# Editing an antibody against acyl carrier protein

Our target is acyl carrier protein from Bacillales.

Target sequence: MDISQAVRLLLSNQGCGLLPVEEIQDGSLLYEIGFDSLRYMELVVLLEEQFAFEFQDDQLEISEATSVSDIIKTVQGSVQA

Starting antibody Fv, with heavy (HC) and light (LC) chains each numbered sequentially: VH: QVQLVQSGAEVKKPGSSVKVSCKASGGTFLIHSISWVRQAPGQGLEWMGWISPILGSPNYAQKFQGRVIITADESSNTAYMELNSLKSEDTAVYYCAKYADYIFIGGRYRLTRALDIWGQGTMVTVSS VL: DIVLTQTPLSLPVSLGDQASISCRSSQSLSKSNGKLYFHWYLQKPGQSPKLLIYKVSNRMSGVPDRFSGSGSGTDFTLKISRVEAEDLGVYFCSQVNLTLRTTFGAGTKLELK

All the structures and binding effects we discuss are inferred by computation, and none has been measured.

## Round 1: HC Y99Q and R113S

We begin with HC Y99Q and R113S in CDR-H3, a pair predicted to weaken binding sharply. In the parent sequence, our best design so far, HC Tyr99 only grazes the target's Glu49. HC Arg113 forms a salt bridge with the target's Glu54 and a hydrogen bond to its Phe53 backbone. The variant has no reliable pose. Short, neutral serine cannot replace a salt bridge, though either edit could be responsible.

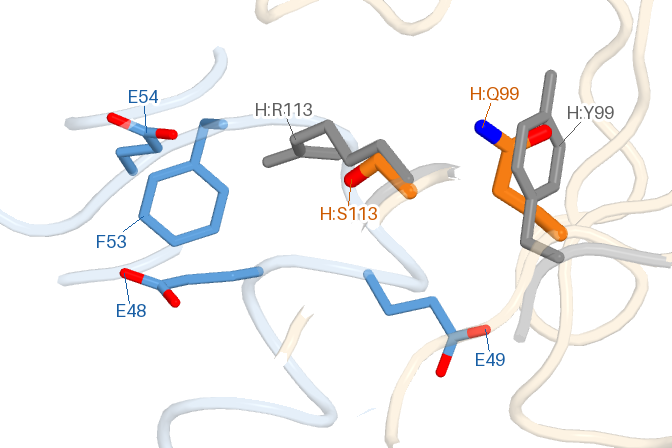
HC R113S and Y99Q laid onto the parent's pose near target Glu48, Glu49, Phe53 and Glu54, with old side chains gray, new ones orange and target residues blue. These views use one predicted model apiece and draw its polar contacts as dashes; the text follows the consensus of the predictions, so the two can differ.

## Round 2: HC A100V and R113F

HC A100V with R113F is also predicted to weaken binding greatly. HC Ala100 has no stable target contact to lose, while phenylalanine at HC 113 offers bulk but no charge for the target's Glu54. Again, no convincing pose emerges. Suspicion falls on losing the arginine, although valine might also disturb the loop.

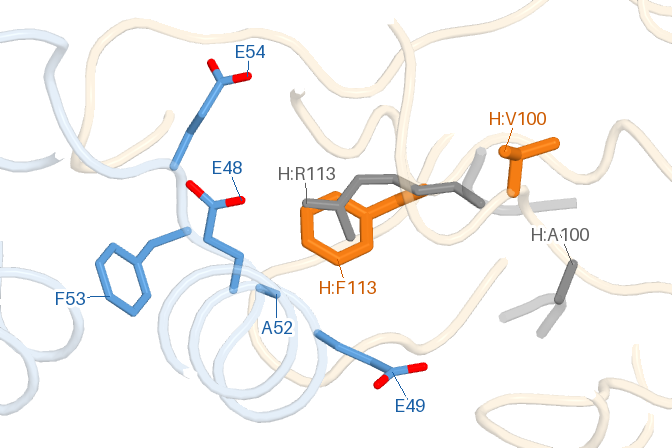
HC R113F and A100V near target Glu48, Glu49, Phe53 and Glu54.

## Round 3: HC L111F

On its own, HC L111F in CDR-H3 is predicted to strengthen binding. The leucine lies against Val45, Glu48 and Glu49 on a target helix, whereas the phenylalanine concentrates on Glu49.

Now look around it. HC Ser33 gains a hydrogen bond to Glu49, and HC Leu55 picks up the target's Ala6 and Leu10. In exchange, HC Ile54 leaves Gln50, and hydrogen bonds disappear from HC Tyr102 to Glu42 and from HC Arg113 to the Phe53 backbone. The ring may help by reseating the whole interface. We carry it forward.

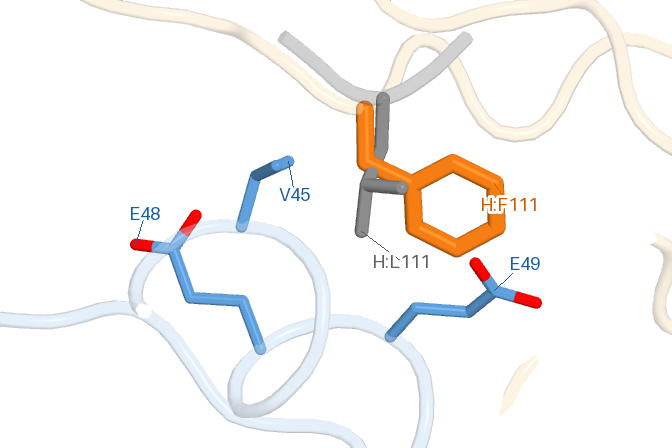
HC L111F beside target Val45, Glu48 and Glu49.

## Round 4: HC S52G and F111L

Next come HC S52G and F111L, and predicted binding weakens drastically. HC Ser52, in CDR-H2, hydrogen-bonds to the target's Gln50, and HC Phe111 rests on Glu49. Without them, the model cannot place the antibody reliably. Notice that this variant is simply the starting design plus S52G. Since that design does have a pose, the serine seems important, perhaps for both its hydroxyl and the loop's shape.

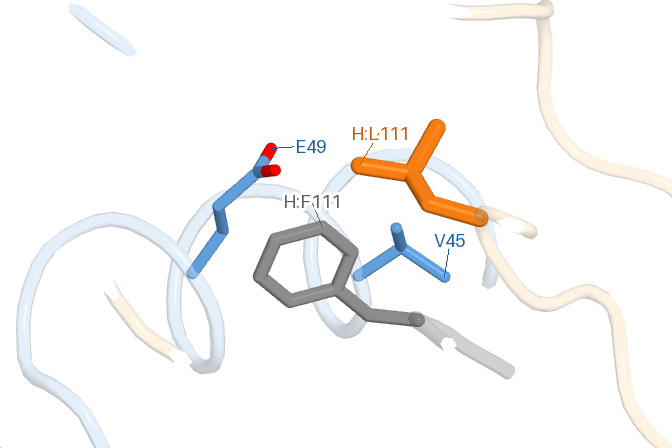
HC F111L beside target Val45 and Glu49.

## Round 5: HC Y102F

HC Y102F removes just a hydroxyl from CDR-H3, and is predicted to weaken binding. The tyrosine packs against the target's Val45 and Glu49 and hydrogen-bonds to Glu49. Phenylalanine keeps no lasting contact.

HC Ser33 also loses Glu49, HC Leu55 loses Ala6 and Leu10, and acidic HC Asp101 ends up near acidic Glu49. New contacts from HC Ile54 to Ala6 and HC Arg110 to Glu48 apparently cannot compensate. We infer that the hydroxyl anchors the ring.

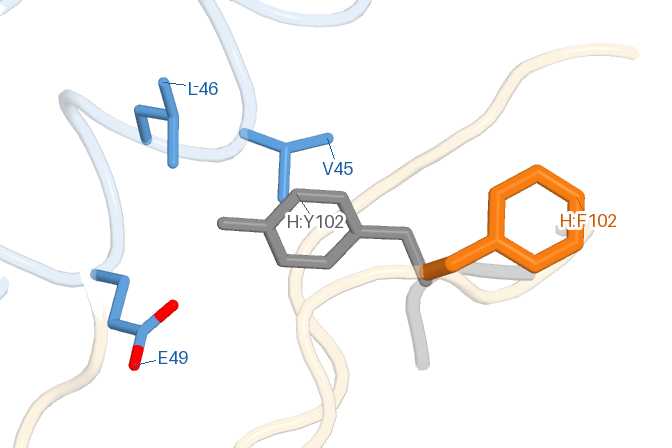
HC Y102F near target Val45, Leu46 and Glu49.

## Round 6: HC I31L and R110S

For HC I31L with R110S, the prediction is weaker binding. In CDR-H1, HC Ile31 only brushes the target's Glu49, while leucine packs against Leu46 and hydrogen-bonds through its backbone to Gln50. HC 110, in CDR-H3, skims Val45 with either side chain.

Some other contacts appear too, but HC Ser33 loses its bond to Glu49, HC Tyr102 its packing there, and HC Leu55 its hold on Leu10. Those losses may outweigh the gains.

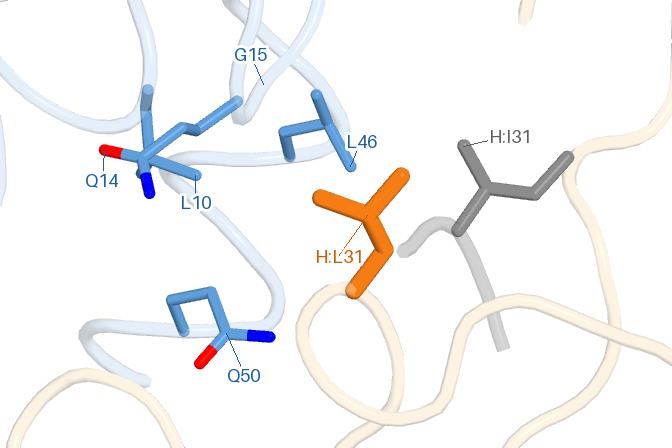
HC I31L near target Leu10, Gln14, Gly15, Leu46 and Gln50.

## Round 7: HC S52L and R110W

Together, HC S52L and R110W are predicted to weaken binding. HC 52 trades its hydrogen bond to the target's Gln50 for packing against Phe51, and tryptophan at HC 110 still hardly meets Val45. HC Ile54 gains Ala6, but HC Leu55 loses Ala6 and Leu10, and HC Phe104 loses Met41. Added hydrophobic bulk seems to unsettle the existing fit.

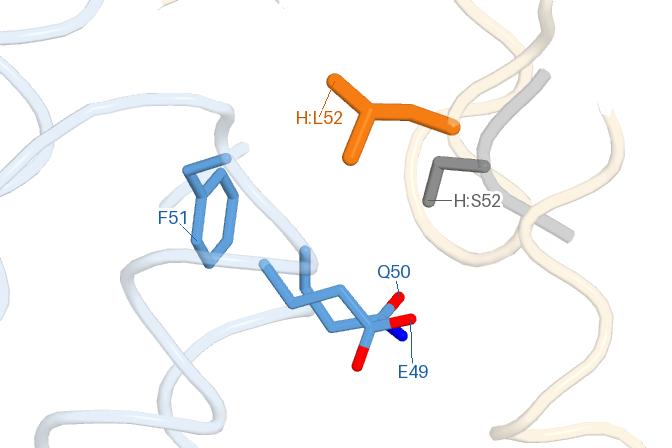
HC S52L near target Glu49, Gln50 and Phe51, with the old binder laid onto the new pose.

## Round 8: HC S33T and R113G

With HC S33T and R113G, we expect binding to weaken severely. HC Ser33, in CDR-H1, hydrogen-bonds to the target's Glu49, and HC Arg113 pairs with Glu54. The variant finds no dependable pose. Threonine keeps a hydroxyl, while glycine has no side chain, so the lost salt bridge is again a suspect. Threonine's extra methyl could also interfere.

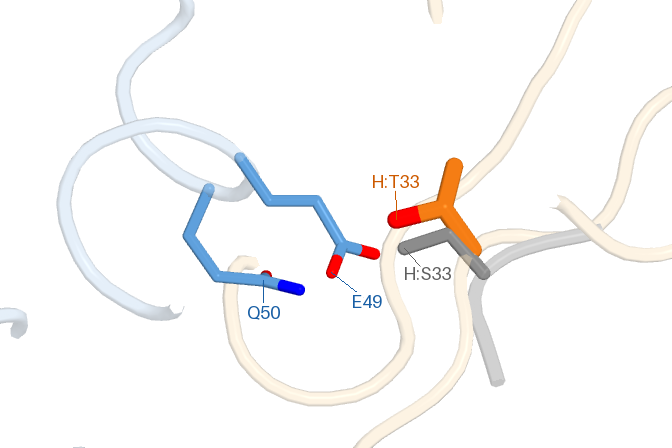
HC S33T near target Glu49 and Gln50, with the variant laid onto the parent's pose.

## Round 9: HC S52Y and L55I

HC S52Y and L55I, both in CDR-H2, bring a large predicted weakening of binding. HC Ser52's hydrogen bond to the target's Gln50 is gone, and HC Leu55 no longer covers the nonpolar helical patch of Ala6, Leu9 and Leu10. Both new side chains sit against Leu10 and Gln50 instead, and HC Ile54 loses Leu10. Crowding is a plausible explanation, though we cannot separate the edits.

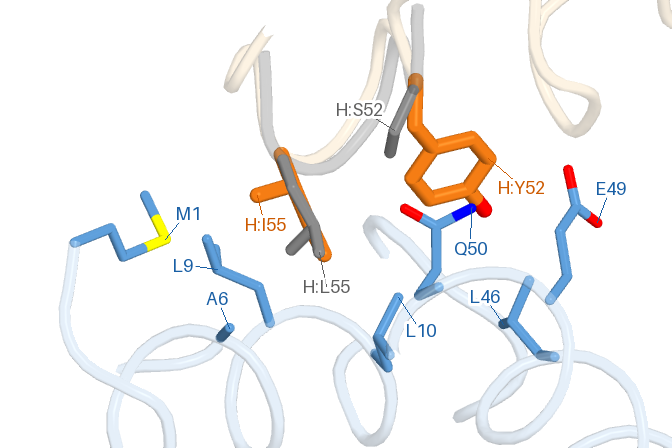
HC L55I and S52Y near target Ala6, Leu9, Leu10, Glu49 and Gln50.

## Round 10: HC F104L and LC Y37M

Combining HC F104L with LC Y37M is predicted to weaken binding substantially. HC Phe104, in CDR-H3, leans on the target's Met41. LC Tyr37, in CDR-L1, both packs against and hydrogen-bonds to Glu54. The variant yields no trustworthy pose. Both rings are gone, and methionine cannot donate that hydrogen bond, so either loss could matter.

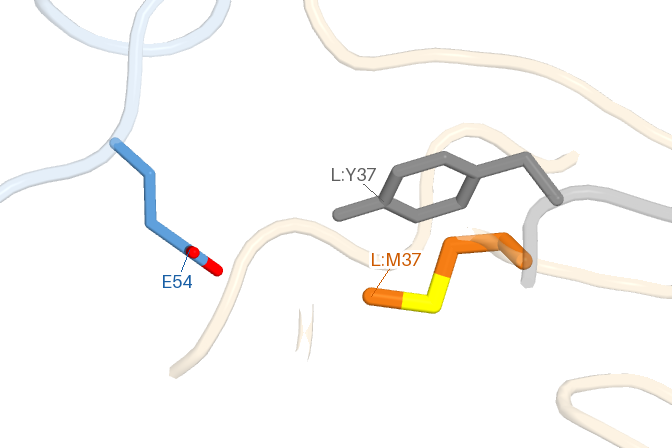
LC Y37M beside target Glu54.

## Round 11: HC S33K and R110K

What about HC S33K and R110K? Binding is predicted to become much weaker. You might expect lysine at HC 33 to pair with the target's Glu49, but it bonds to that residue's backbone, with no salt bridge. HC 110 stays marginal at Val45.

HC Tyr102 gains Leu46 and HC Ile54 gains Gln50, yet the tyrosine loses its bond to Glu49, and HC Leu55 leaves Ala6 and Leu10. Lysine may be too long for the serine's place.

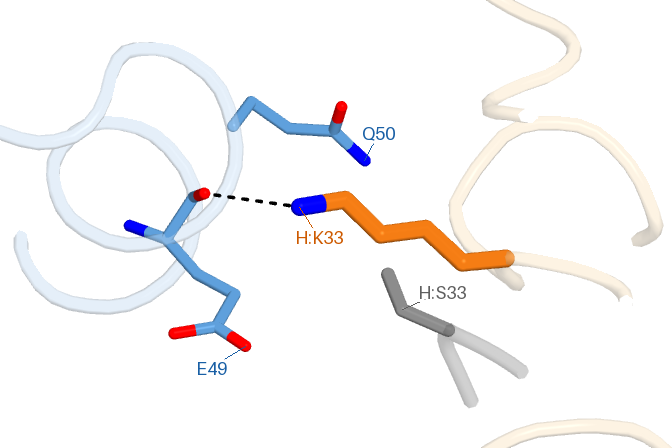
HC S33K near target Glu49 and Gln50.

## Round 12: HC I54W

The single edit HC I54W, in CDR-H2, is predicted to weaken binding dramatically. The isoleucine nestles against the target's Leu10 and Leu46, whereas tryptophan leaves us without a credible pose. Both are hydrophobic, so size or shape is the likely problem.

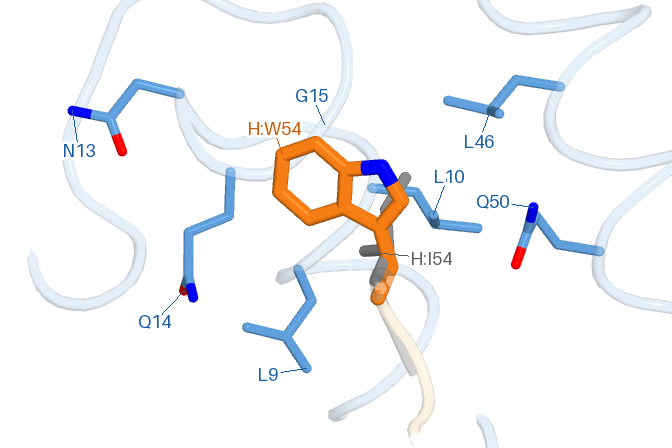
HC I54W laid onto the parent's pose near target Leu9, Leu10, Gln14, Leu46 and Gln50.

## Round 13: HC L30N and I31T

In CDR-H1, HC L30N with I31T is predicted to strengthen binding. HC Leu30 has no regular target contact, and asparagine just reaches the target's Gln14. At HC 31, isoleucine grazes Glu49, and threonine grazes Leu46 and Glu49. Such faint contacts do not explain the gain, though polar residues may suit this edge of the interface. Both edits join the parent sequence.

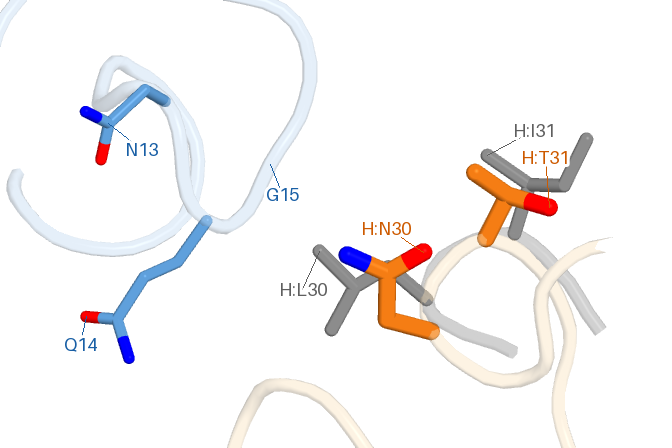
HC I31T and L30N near target Asn13, Gln14 and Gly15.

## Round 14: HC Y109L and LC F38L

Stronger binding is predicted for HC Y109L with LC F38L. In CDR-H3, leucine covers the same target residues as the tyrosine, Met41, Glu42 and Val45, so a ring appears unnecessary here. LC 38, in CDR-L1, makes no consistent contact before or after, and LC Lys35 loses its salt bridge to Glu54. The contacts leave the gain unexplained, and we keep both edits without crediting either.

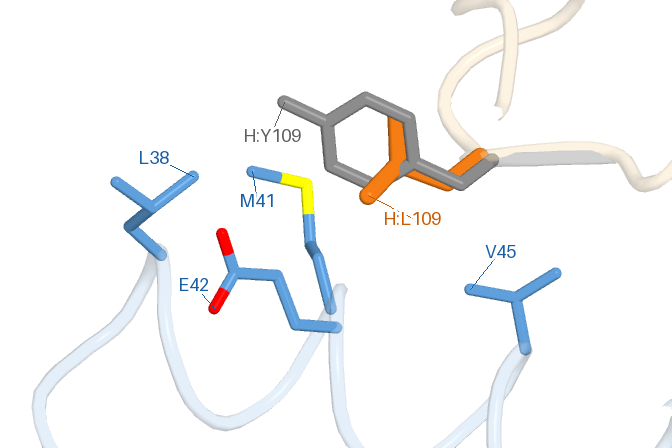
HC Y109L near target Leu38, Met41, Glu42 and Val45.

## Round 15: LC L36N

LC L36N, in CDR-L1, is predicted to leave binding essentially unchanged. Neither leucine nor asparagine holds a contact with the target, which fits that result. The parent sequence stays as it is.

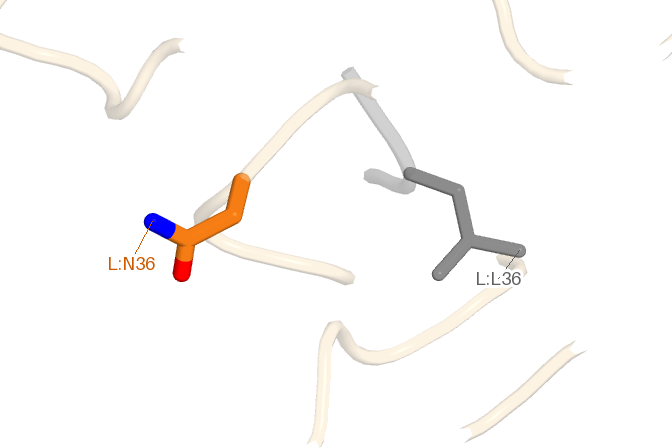
LC L36N with the old binder laid onto the new pose, and no target residue close enough to draw.

## What this target wants

Our best design comes from round 14 and carries HC L30N, I31T, Y109L and L111F, plus LC F38L. It is predicted to bind much more strongly than the start, with moderate confidence in its interface.

Final sequence: VH: QVQLVQSGAEVKKPGSSVKVSCKASGGTFNTHSISWVRQAPGQGLEWMGWISPILGSPNYAQKFQGRVIITADESSNTAYMELNSLKSEDTAVYYCAKYADYIFIGGRLRFTRALDIWGQGTMVTVSS VL: DIVLTQTPLSLPVSLGDQASISCRSSQSLSKSNGKLYLHWYLQKPGQSPKLLIYKVSNRMSGVPDRFSGSGSGTDFTLKISRVEAEDLGVYFCSQVNLTLRTTFGAGTKLELK

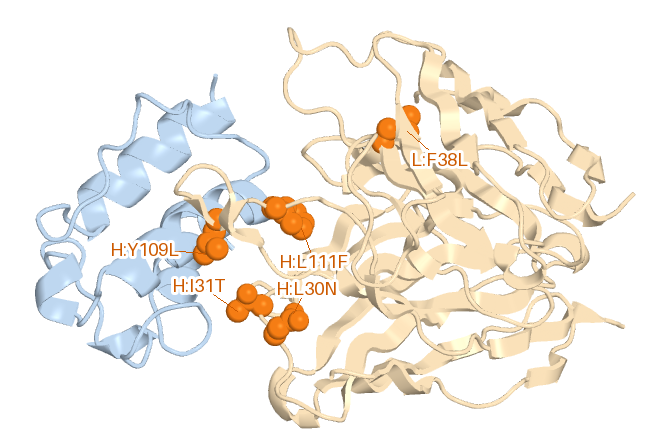
The final complex, with the target pale blue, the binder pale orange and side chains that differ from the start as orange spheres.

So what do the predictions favor? At the target's Glu49 and Gln50, they favor hydroxyls: small serines at HC 33 and 52, and tyrosine at HC 102, with HC Phe111 packing alongside. The target's Ala6, Leu9 and Leu10 suit aliphatic HC Ile54 and Leu55, while its Met41 takes HC Phe104 and Leu109.

Its acidic residues call for well-placed arginines. HC Arg108 pairs with Glu48 and Asp57, HC Arg110 with Asp57, and HC Arg113 with Glu54, which also accepts a hydrogen bond from LC Tyr37. Polar residues are welcome at HC 30 and 31.

The predictions argue against removing the hydroxyl of HC Tyr102, putting tryptophan at HC 54, or replacing HC Ser52. They also suggest keeping HC Ser33 and Arg113, although we only see those changed alongside other edits.